Target, the DUF2188 domain-containing protein from Xanthomonadaceae: MPPISFTLRHNASTFDWVLVEDTGARASVHYLTRTAACADIACDAQVLSRGATVRIHGADGGYESEQRFAA

Starting binder, a nanobody (VHH) of 121 residues: QVQLVESGGGLVQAGGSLRLSCTASGYPVSLMIMAWYRQAPGKERELVAAINVEGNTKYADSVKGRFTISRDNTKNTVSLQMDSLKPEDTAVYYCNARGYTGRGREKYEFWGQGTQVTVSS

The two are predicted to dock like this:
Amino acid sequence: MPPISFTLRHNASTFDWVLVEDTGARASVHYLTRTAACADIACDAQVLSRGATVRIHGADGGYESEQRFAA
Amino acid sequence: QVQLVESGGGLVQAGGSLRLSCTASGYPVSLMIMAWYRQAPGKERELVAAINVEGNTKYADSVKGRFTISRDNTKNTVSLQMDSLKPEDTAVYYCNARGYTGRGREKYEFWGQGTQVTVSS
């Protein structure tokens, strides 16, 4: 099964992290830290038996990294 | 339930300094986005400064270089050092704490009751 694809962005306006599922099926959600967002993604990857990938954009809006979570 | 209490407001002459403090009870300031807002008569409340859980800070353009937000986790306080004060800094200053629960879907937010800062010419 293909991994679930997410984008995690630091939002300068709300001064927090915003998580979007890349399909756009769900409203964006907010986290205080990238670690908190990634913990929930890791849980989803296991519960759905699909794994996940997260593209991470930092405070300047630029792409920083990609992180992968096993099923 | 989080409660926030501001202190340190008062009357000061232009060019002077004040230090505001906000003491939180019920939850650690290190685990919330902490901020100072201000509201002058007839104006909307505006963000002055914020510090996030990761230690990053942001400031309104009008206060950059003059105001400094800091956090003391042992006293569970957030402070705003205000230097080179101007009459236009006159406002009620409010402490704000914000966070999220429900897997990022639910916001919680708490406000202090405010402290008056008056800067005279």
């Amino acid at each position: 099964m293909p991994p679930i694809s997410f984008t995690l962005r630091h939002n300068a306006s709300t001064f927090d992290w915003v998580l979007v599922e890349d399909t756009g099926a769900r409203a964006s959600v907010h986290y205080l830290t990238r670690t908190a967002a990634c913990a929930d993604i890791a849980c989803d990857a296991q519960v759905l038996s699909r794994g996940a990938t997260v593209r991470i954009h930092g405070a300047d809006g630029g792409y920083e990294s990609e992180q992968r979570f096993a099923a | 339930q989080v409660q926030l209490v501001e202190s340190g407001g008062g009357l000061v002459q232009a060019g002077g300094s004040l230090r505001l403090s906000c003491t939180a009870s019920g939850y650690p300031v290190s685990l919330m986005i902490m901020a100072w807002y201000r509201q002058a008569p007839g104006k909307e409340r505006e963000l002055v400064a914020a510090i996030n859980v990761e230690g990053n800070t942001k400031y309104a353009d009008s206060v950059k270089g003059r105001f400094t937000i800091s956090r003391d986790n042992t006293k569970n306080t957030v402070s705003l050092q205000m230097d080179s004060l101007k009459p236009e800094d006159t406002a009620v200053y409010y402490c704000n704490a914000r966070g999220y629960t429900g897997r990022g879907r639910e916001k919680y937010e708490f406000w202090g009751q405010g402290t008056q800062v008056t800067v005279s010419s």

The site on the target took in strand residues H10, F15–W17, H30 and Y31, nearby loop residues including L32, T33 and A59, and a helix running through R34, A36, A39, D40, C43 and D44. Nanobody positions are numbered sequentially along the chain. All structures and binding effects here were predicted by computation, and none was measured. Each step mutated the parent, the best design up to that point.

## Step 1: E54K

The E54K variant was predicted to bind far worse. In CDR2, E54 had lain against target W17 and T33, hydrogen bonding to W17 and the R34 backbone. Lysine gave no reliable pose, perhaps because it cannot accept those bonds and brings positive charge near R34.

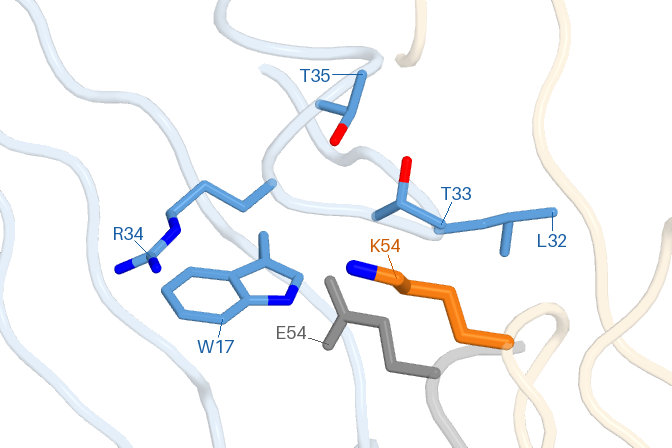
E54K beside target W17, T33 and R34, with the old side chain gray, the new one orange and target residues blue. These views use one predicted model apiece and draw its polar contacts as dashes; some don't hold up in repeat predictions, and the text doesn't count them.

## Step 2: Y100S

Y100S sharply decreased predicted affinity. This CDR3 tyrosine had hydrogen bonded to target D16 and covered H30, Y31 and L32. Serine was probably too short to reach across that surface, and the complex could not be modelled with confidence.

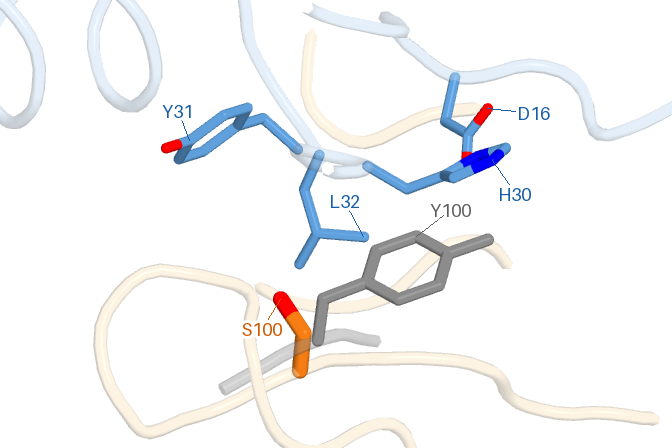
Y100S with target D16, H30, Y31 and L32.

## Step 3: I33N

With I33N, the nanobody was predicted to bind much worse. I33, in CDR1, had rested on target F15 and L32. A polar amide likely suits this hydrophobic pair poorly, and no dependable binding mode emerged.

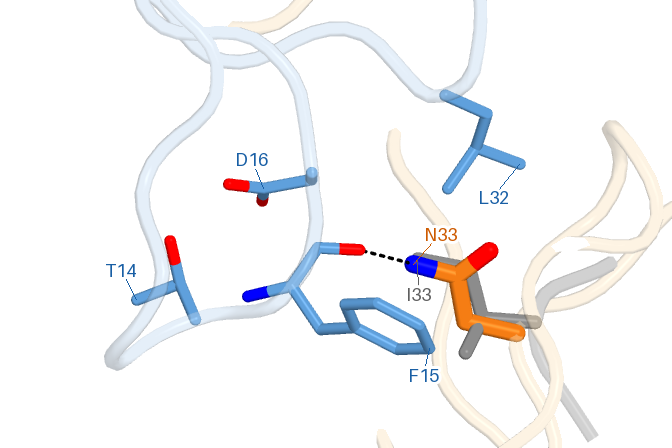
I33N next to target F15 and L32.

## Step 4: A50R

Predicted affinity decreased steeply with A50R. The small CDR2 alanine had sat against target F15, where a long, charged arginine may have had no room. The variant's placement was uncertain.

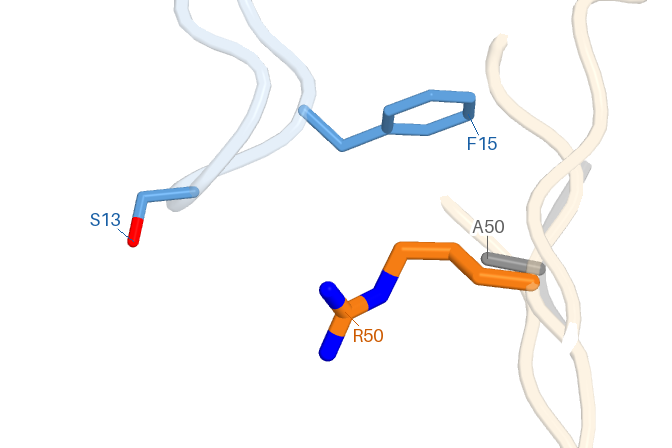
A50R near target S13 and F15.

## Step 5: E109D

E109D was predicted to bind worse. E109 had made no lasting contact with the target, yet shortening it left no trustworthy pose. The contacts do not explain this, though an effect on the shape of CDR3 is possible.

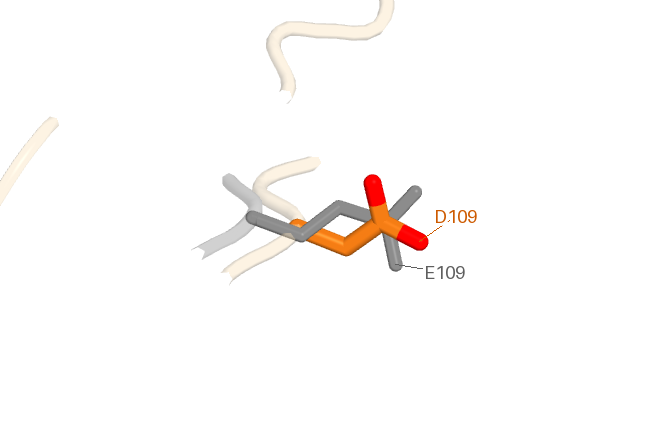
E109D, with no target residue close enough to be drawn.

## Step 6: Y100E

Y100E increased predicted affinity and became the parent. The glutamate gave up tyrosine's contacts with target D16 and H30, kept Y31 and L32, and reached A36. It also hydrogen bonded to the T33 side chain and the backbone of L32 and T33. These lie just ahead of the helix, where a carboxylate can accept bonds from exposed NH groups, a likely source of the gain.

Nearby, binder N56 moved from target F15 to A59, and R98 replaced V53 against L32. Binder R103 reached C43 but lost a backbone bond to Y31.

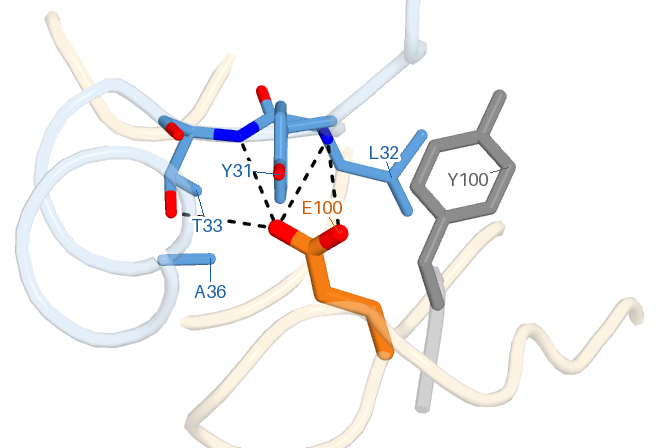
Y100E with target Y31, L32, T33 and A36, the old binder laid onto the new pose.

## Step 7: N52Y

N52Y was predicted to bind far worse. N52 was another CDR2 residue lying against target F15, and the much larger ring may have crowded that spot. With no convincing pose for the variant, this remained a guess.

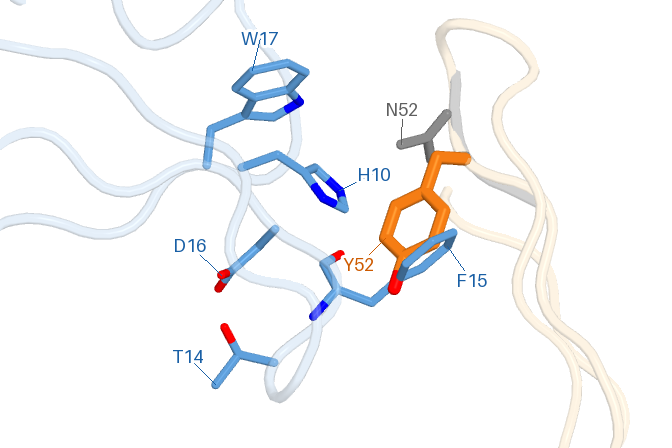
N52Y near target H10, F15 and W17, the variant laid onto the earlier pose.

## Step 8: R103E

A large decrease in predicted affinity followed R103E. The CDR3 arginine had lain along target A39, D40 and C43, forming salt bridges with D40 and D44. Glutamate would probably be repelled by both aspartates, and it yielded no well-defined complex.

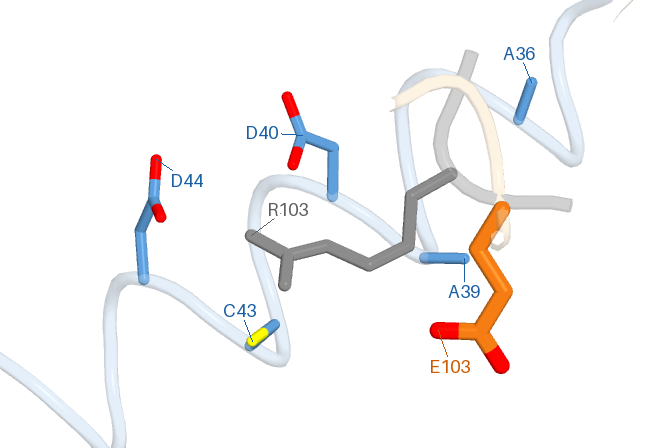
R103E facing target A39, D40, C43 and D44.

## Step 9: R103K

The R103K variant was predicted to bind much worse. Lysine still touched target A39, D40 and C43 but formed neither salt bridge. Positive charge alone was apparently insufficient, and arginine's reach or broad, flat end may have mattered.

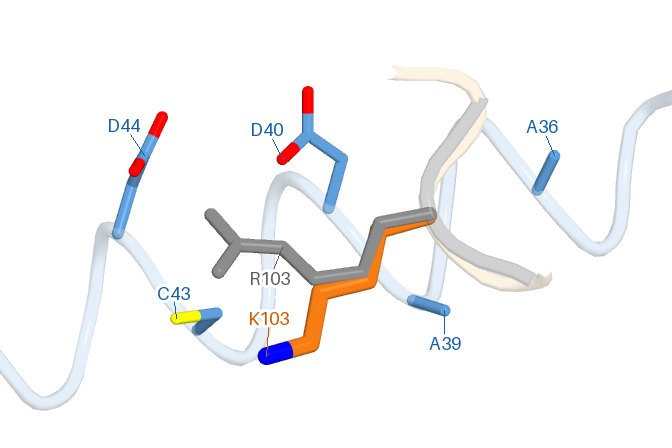
R103K along target A39, D40, C43 and D44.

## Step 10: E100Y/G104R/K107R

Together, E100Y/G104R/K107R greatly decreased predicted affinity. The pose shifted, and the restored tyrosine returned to target D16 without glutamate's bonds to L32 and T33. Neither new arginine held a contact, whereas K107 had hydrogen bonded to the H30 backbone and G104 had grazed the surface. The loss could not be assigned to any one mutation.

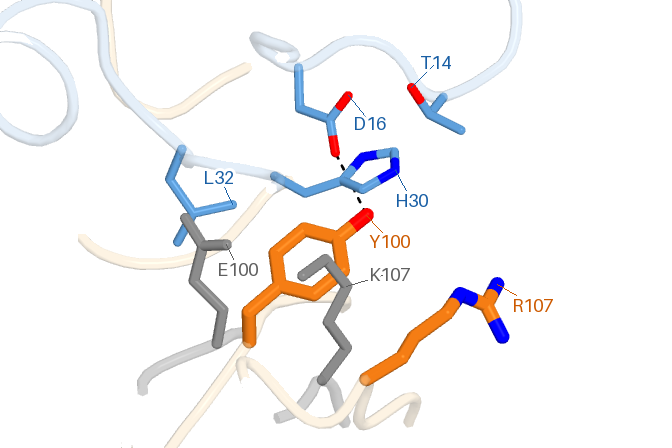
E100Y and K107R with target D16, H30 and L32, the old binder laid onto the new pose.

## Step 11: R98Y

R98Y left the nanobody predicted to bind far worse. R98, in CDR3, had hydrogen bonded to the backbone of target T14 while leaning on L32. A rigid ring may have been unable to do both, and no pose could be trusted.

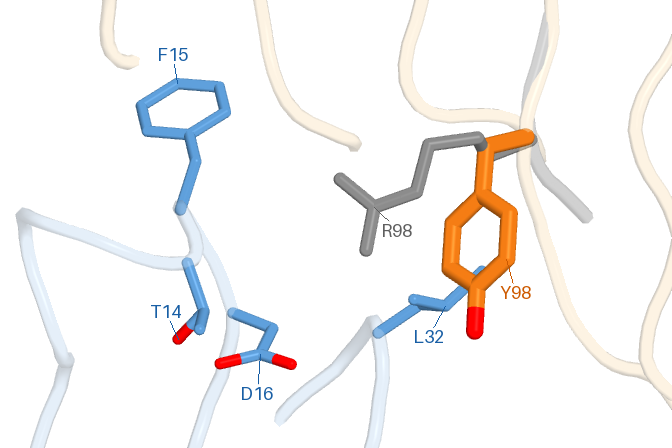
R98Y near target T14, D16 and L32, the variant laid onto the earlier pose.

## Step 12: N56M

The N56M variant was predicted to bind better and was carried forward. Asparagine had rested only on target A59, while methionine also reached H10 and W17. Its flexible, nonpolar chain probably suited those rings. Binder E54 gained a salt bridge with R34 as well, which may have contributed.

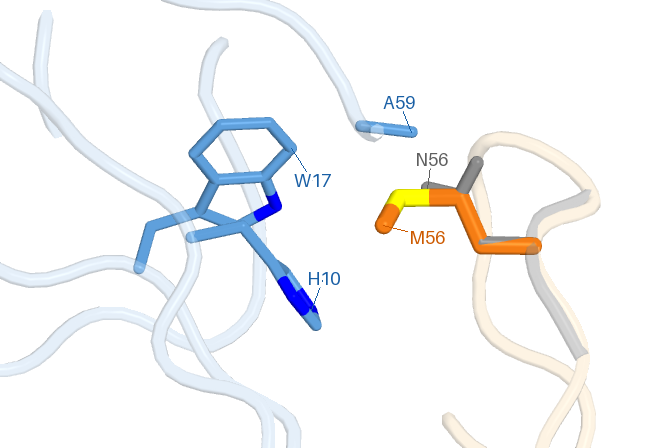
N56M among target H10, W17 and A59.

## Step 13: I51L

Predicted affinity was essentially unchanged by I51L, so the parent stayed. Both isomers only brushed target F15. The salt bridge from binder E54 to R34 disappeared at no evident cost.

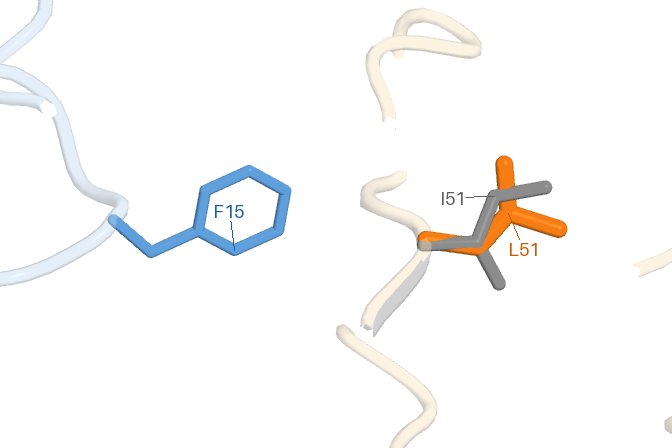
I51L near target F15.

## Step 14: R103G

R103G was predicted to bind much worse. Glycine hardly touched the target helix, giving up arginine's packing and both salt bridges. Binder E100 also lost its bond to the T33 side chain, and K107 came off L32, suggesting that a substantial residue at 103 steadied the loop.

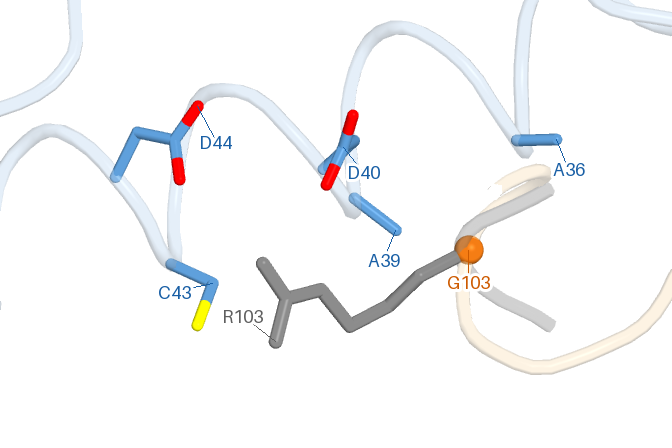
R103G opposite target A39, D40, C43 and D44.

## Step 15: R105L

R105L decreased predicted affinity. Binder R105 had started out against target V29, but in this parent it formed salt bridges with D40 and D44. Leucine made no persistent contact, presumably having nothing to offer the acidic pair.

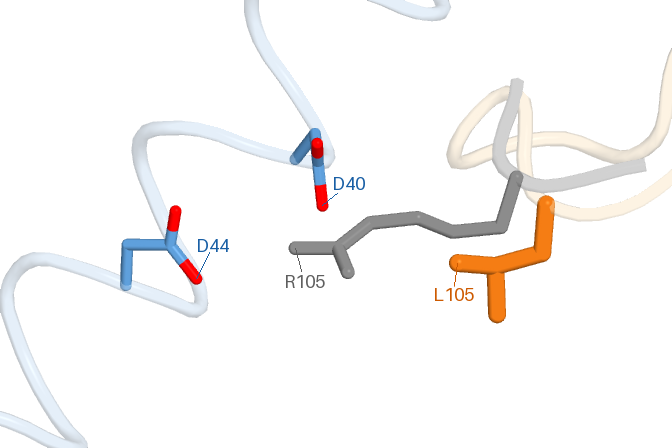
R105L with target D40 and D44.

## Step 16: E100L

With E100L, the design was predicted to bind far worse. Leucine lay against target H30, Y31 and L32 but could make none of glutamate's hydrogen bonds, and binder R98 lost L32. Along with the serine and tyrosine results, this suggested that the position favored both length and a well-placed hydrogen bond acceptor.

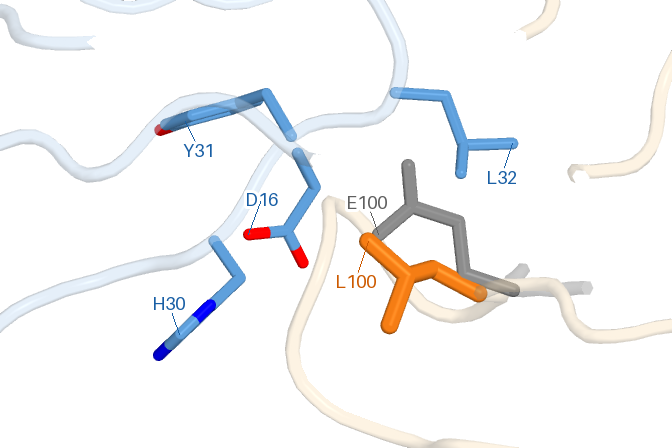
E100L with target H30, Y31 and L32, the old binder laid onto the new pose.

## Step 17: V53T/G102Q/R103Y

Predicted affinity increased with V53T/G102Q/R103Y, which became the parent. T53 touched target T33 as valine had, and Q102, like glycine, only skimmed the helix. Y103 kept the packing on A39, D40 and C43 without arginine's salt bridges, while binder E54 lost W17 and its bond to the R34 backbone.

A flat ring may cover this helix face better than lysine did, with R105 still pairing with the aspartates. The contacts showed no clear gain, however, and no mutation was tested alone.

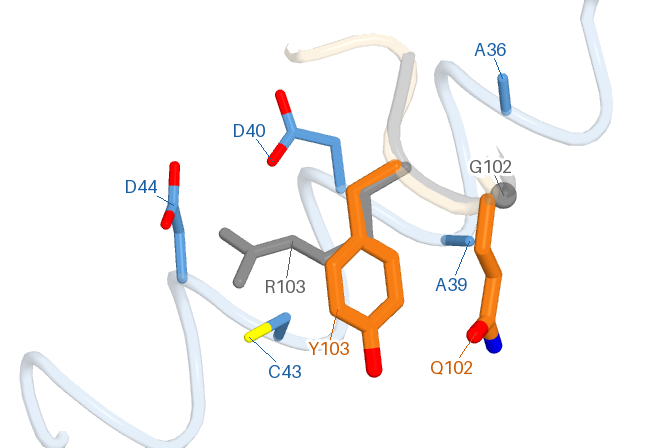
R103Y and G102Q beside target A36, A39, D40 and C43.

## Step 18: T53D

T53D was predicted to bind far worse. Aspartate stayed against target T33 and added a hydrogen bond to the R34 backbone, and binder N52 and M56 gained contacts with H10 and W17, respectively. However, binder K58 lost its bond to the A12 backbone and R105 its salt bridge with D44. Those losses, or a second negative charge beside E54, may have outweighed the additions.

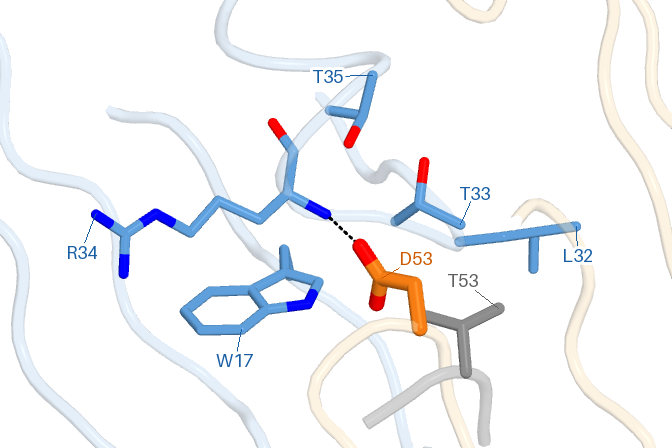
T53D next to target T33 and R34.

## Step 19: M56G

Predicted affinity decreased with M56G. Methionine had packed against target H10 and A59, whereas glycine made only a glancing contact with F15. Leaving that patch uncovered was the likely cost.

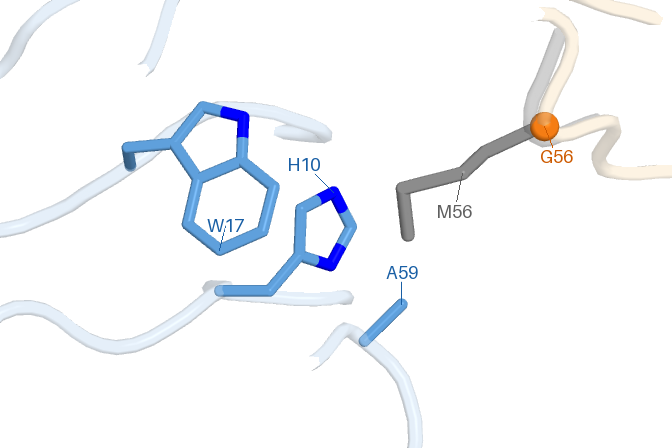
M56G with target H10, W17 and A59.

## Final design and target preferences

The best design came from step 17 and carried V53T/N56M/Y100E/G102Q/R103Y. It had a confidently modelled interface and was predicted to bind far better than the starting nanobody.

Final sequence: QVQLVESGGGLVQAGGSLRLSCTASGYPVSLMIMAWYRQAPGKERELVAAINTEGMTKYADSVKGRFTISRDNTKNTVSLQMDSLKPEDTAVYYCNARGETQYGREKYEFWGQGTQVTVSS

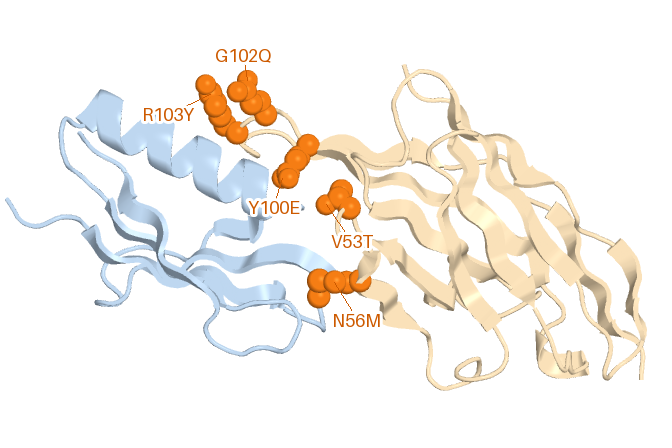
The final complex, with the target pale blue, the binder pale orange and side chains that differ from the start as orange spheres.

Around target F15 and L32, the predictions favored hydrophobic I33 and compact A50 and N52 on the binder, with R98 against L32. K58 and K107 added bonds to the target backbone, although neither was tested alone. Glutamate was preferred at 100, bonding to L32 and T33, and methionine at 56, covering H10 and A59. Near T33 and R34, the models favored a neutral residue at 53 and glutamate at 54. Along the helix they favored a large, flat side chain at 103, either arginine or, with T53 and Q102, tyrosine, plus R105 to pair with D40 and D44.

The predictions argued against extra bulk at 50 or 52, asparagine at 33, tyrosine at 98, lysine at 54, aspartate at 53 or 109, and serine or leucine at 100. They also disfavored glycine at 56, leucine at 105, and glutamate, lysine or glycine at 103.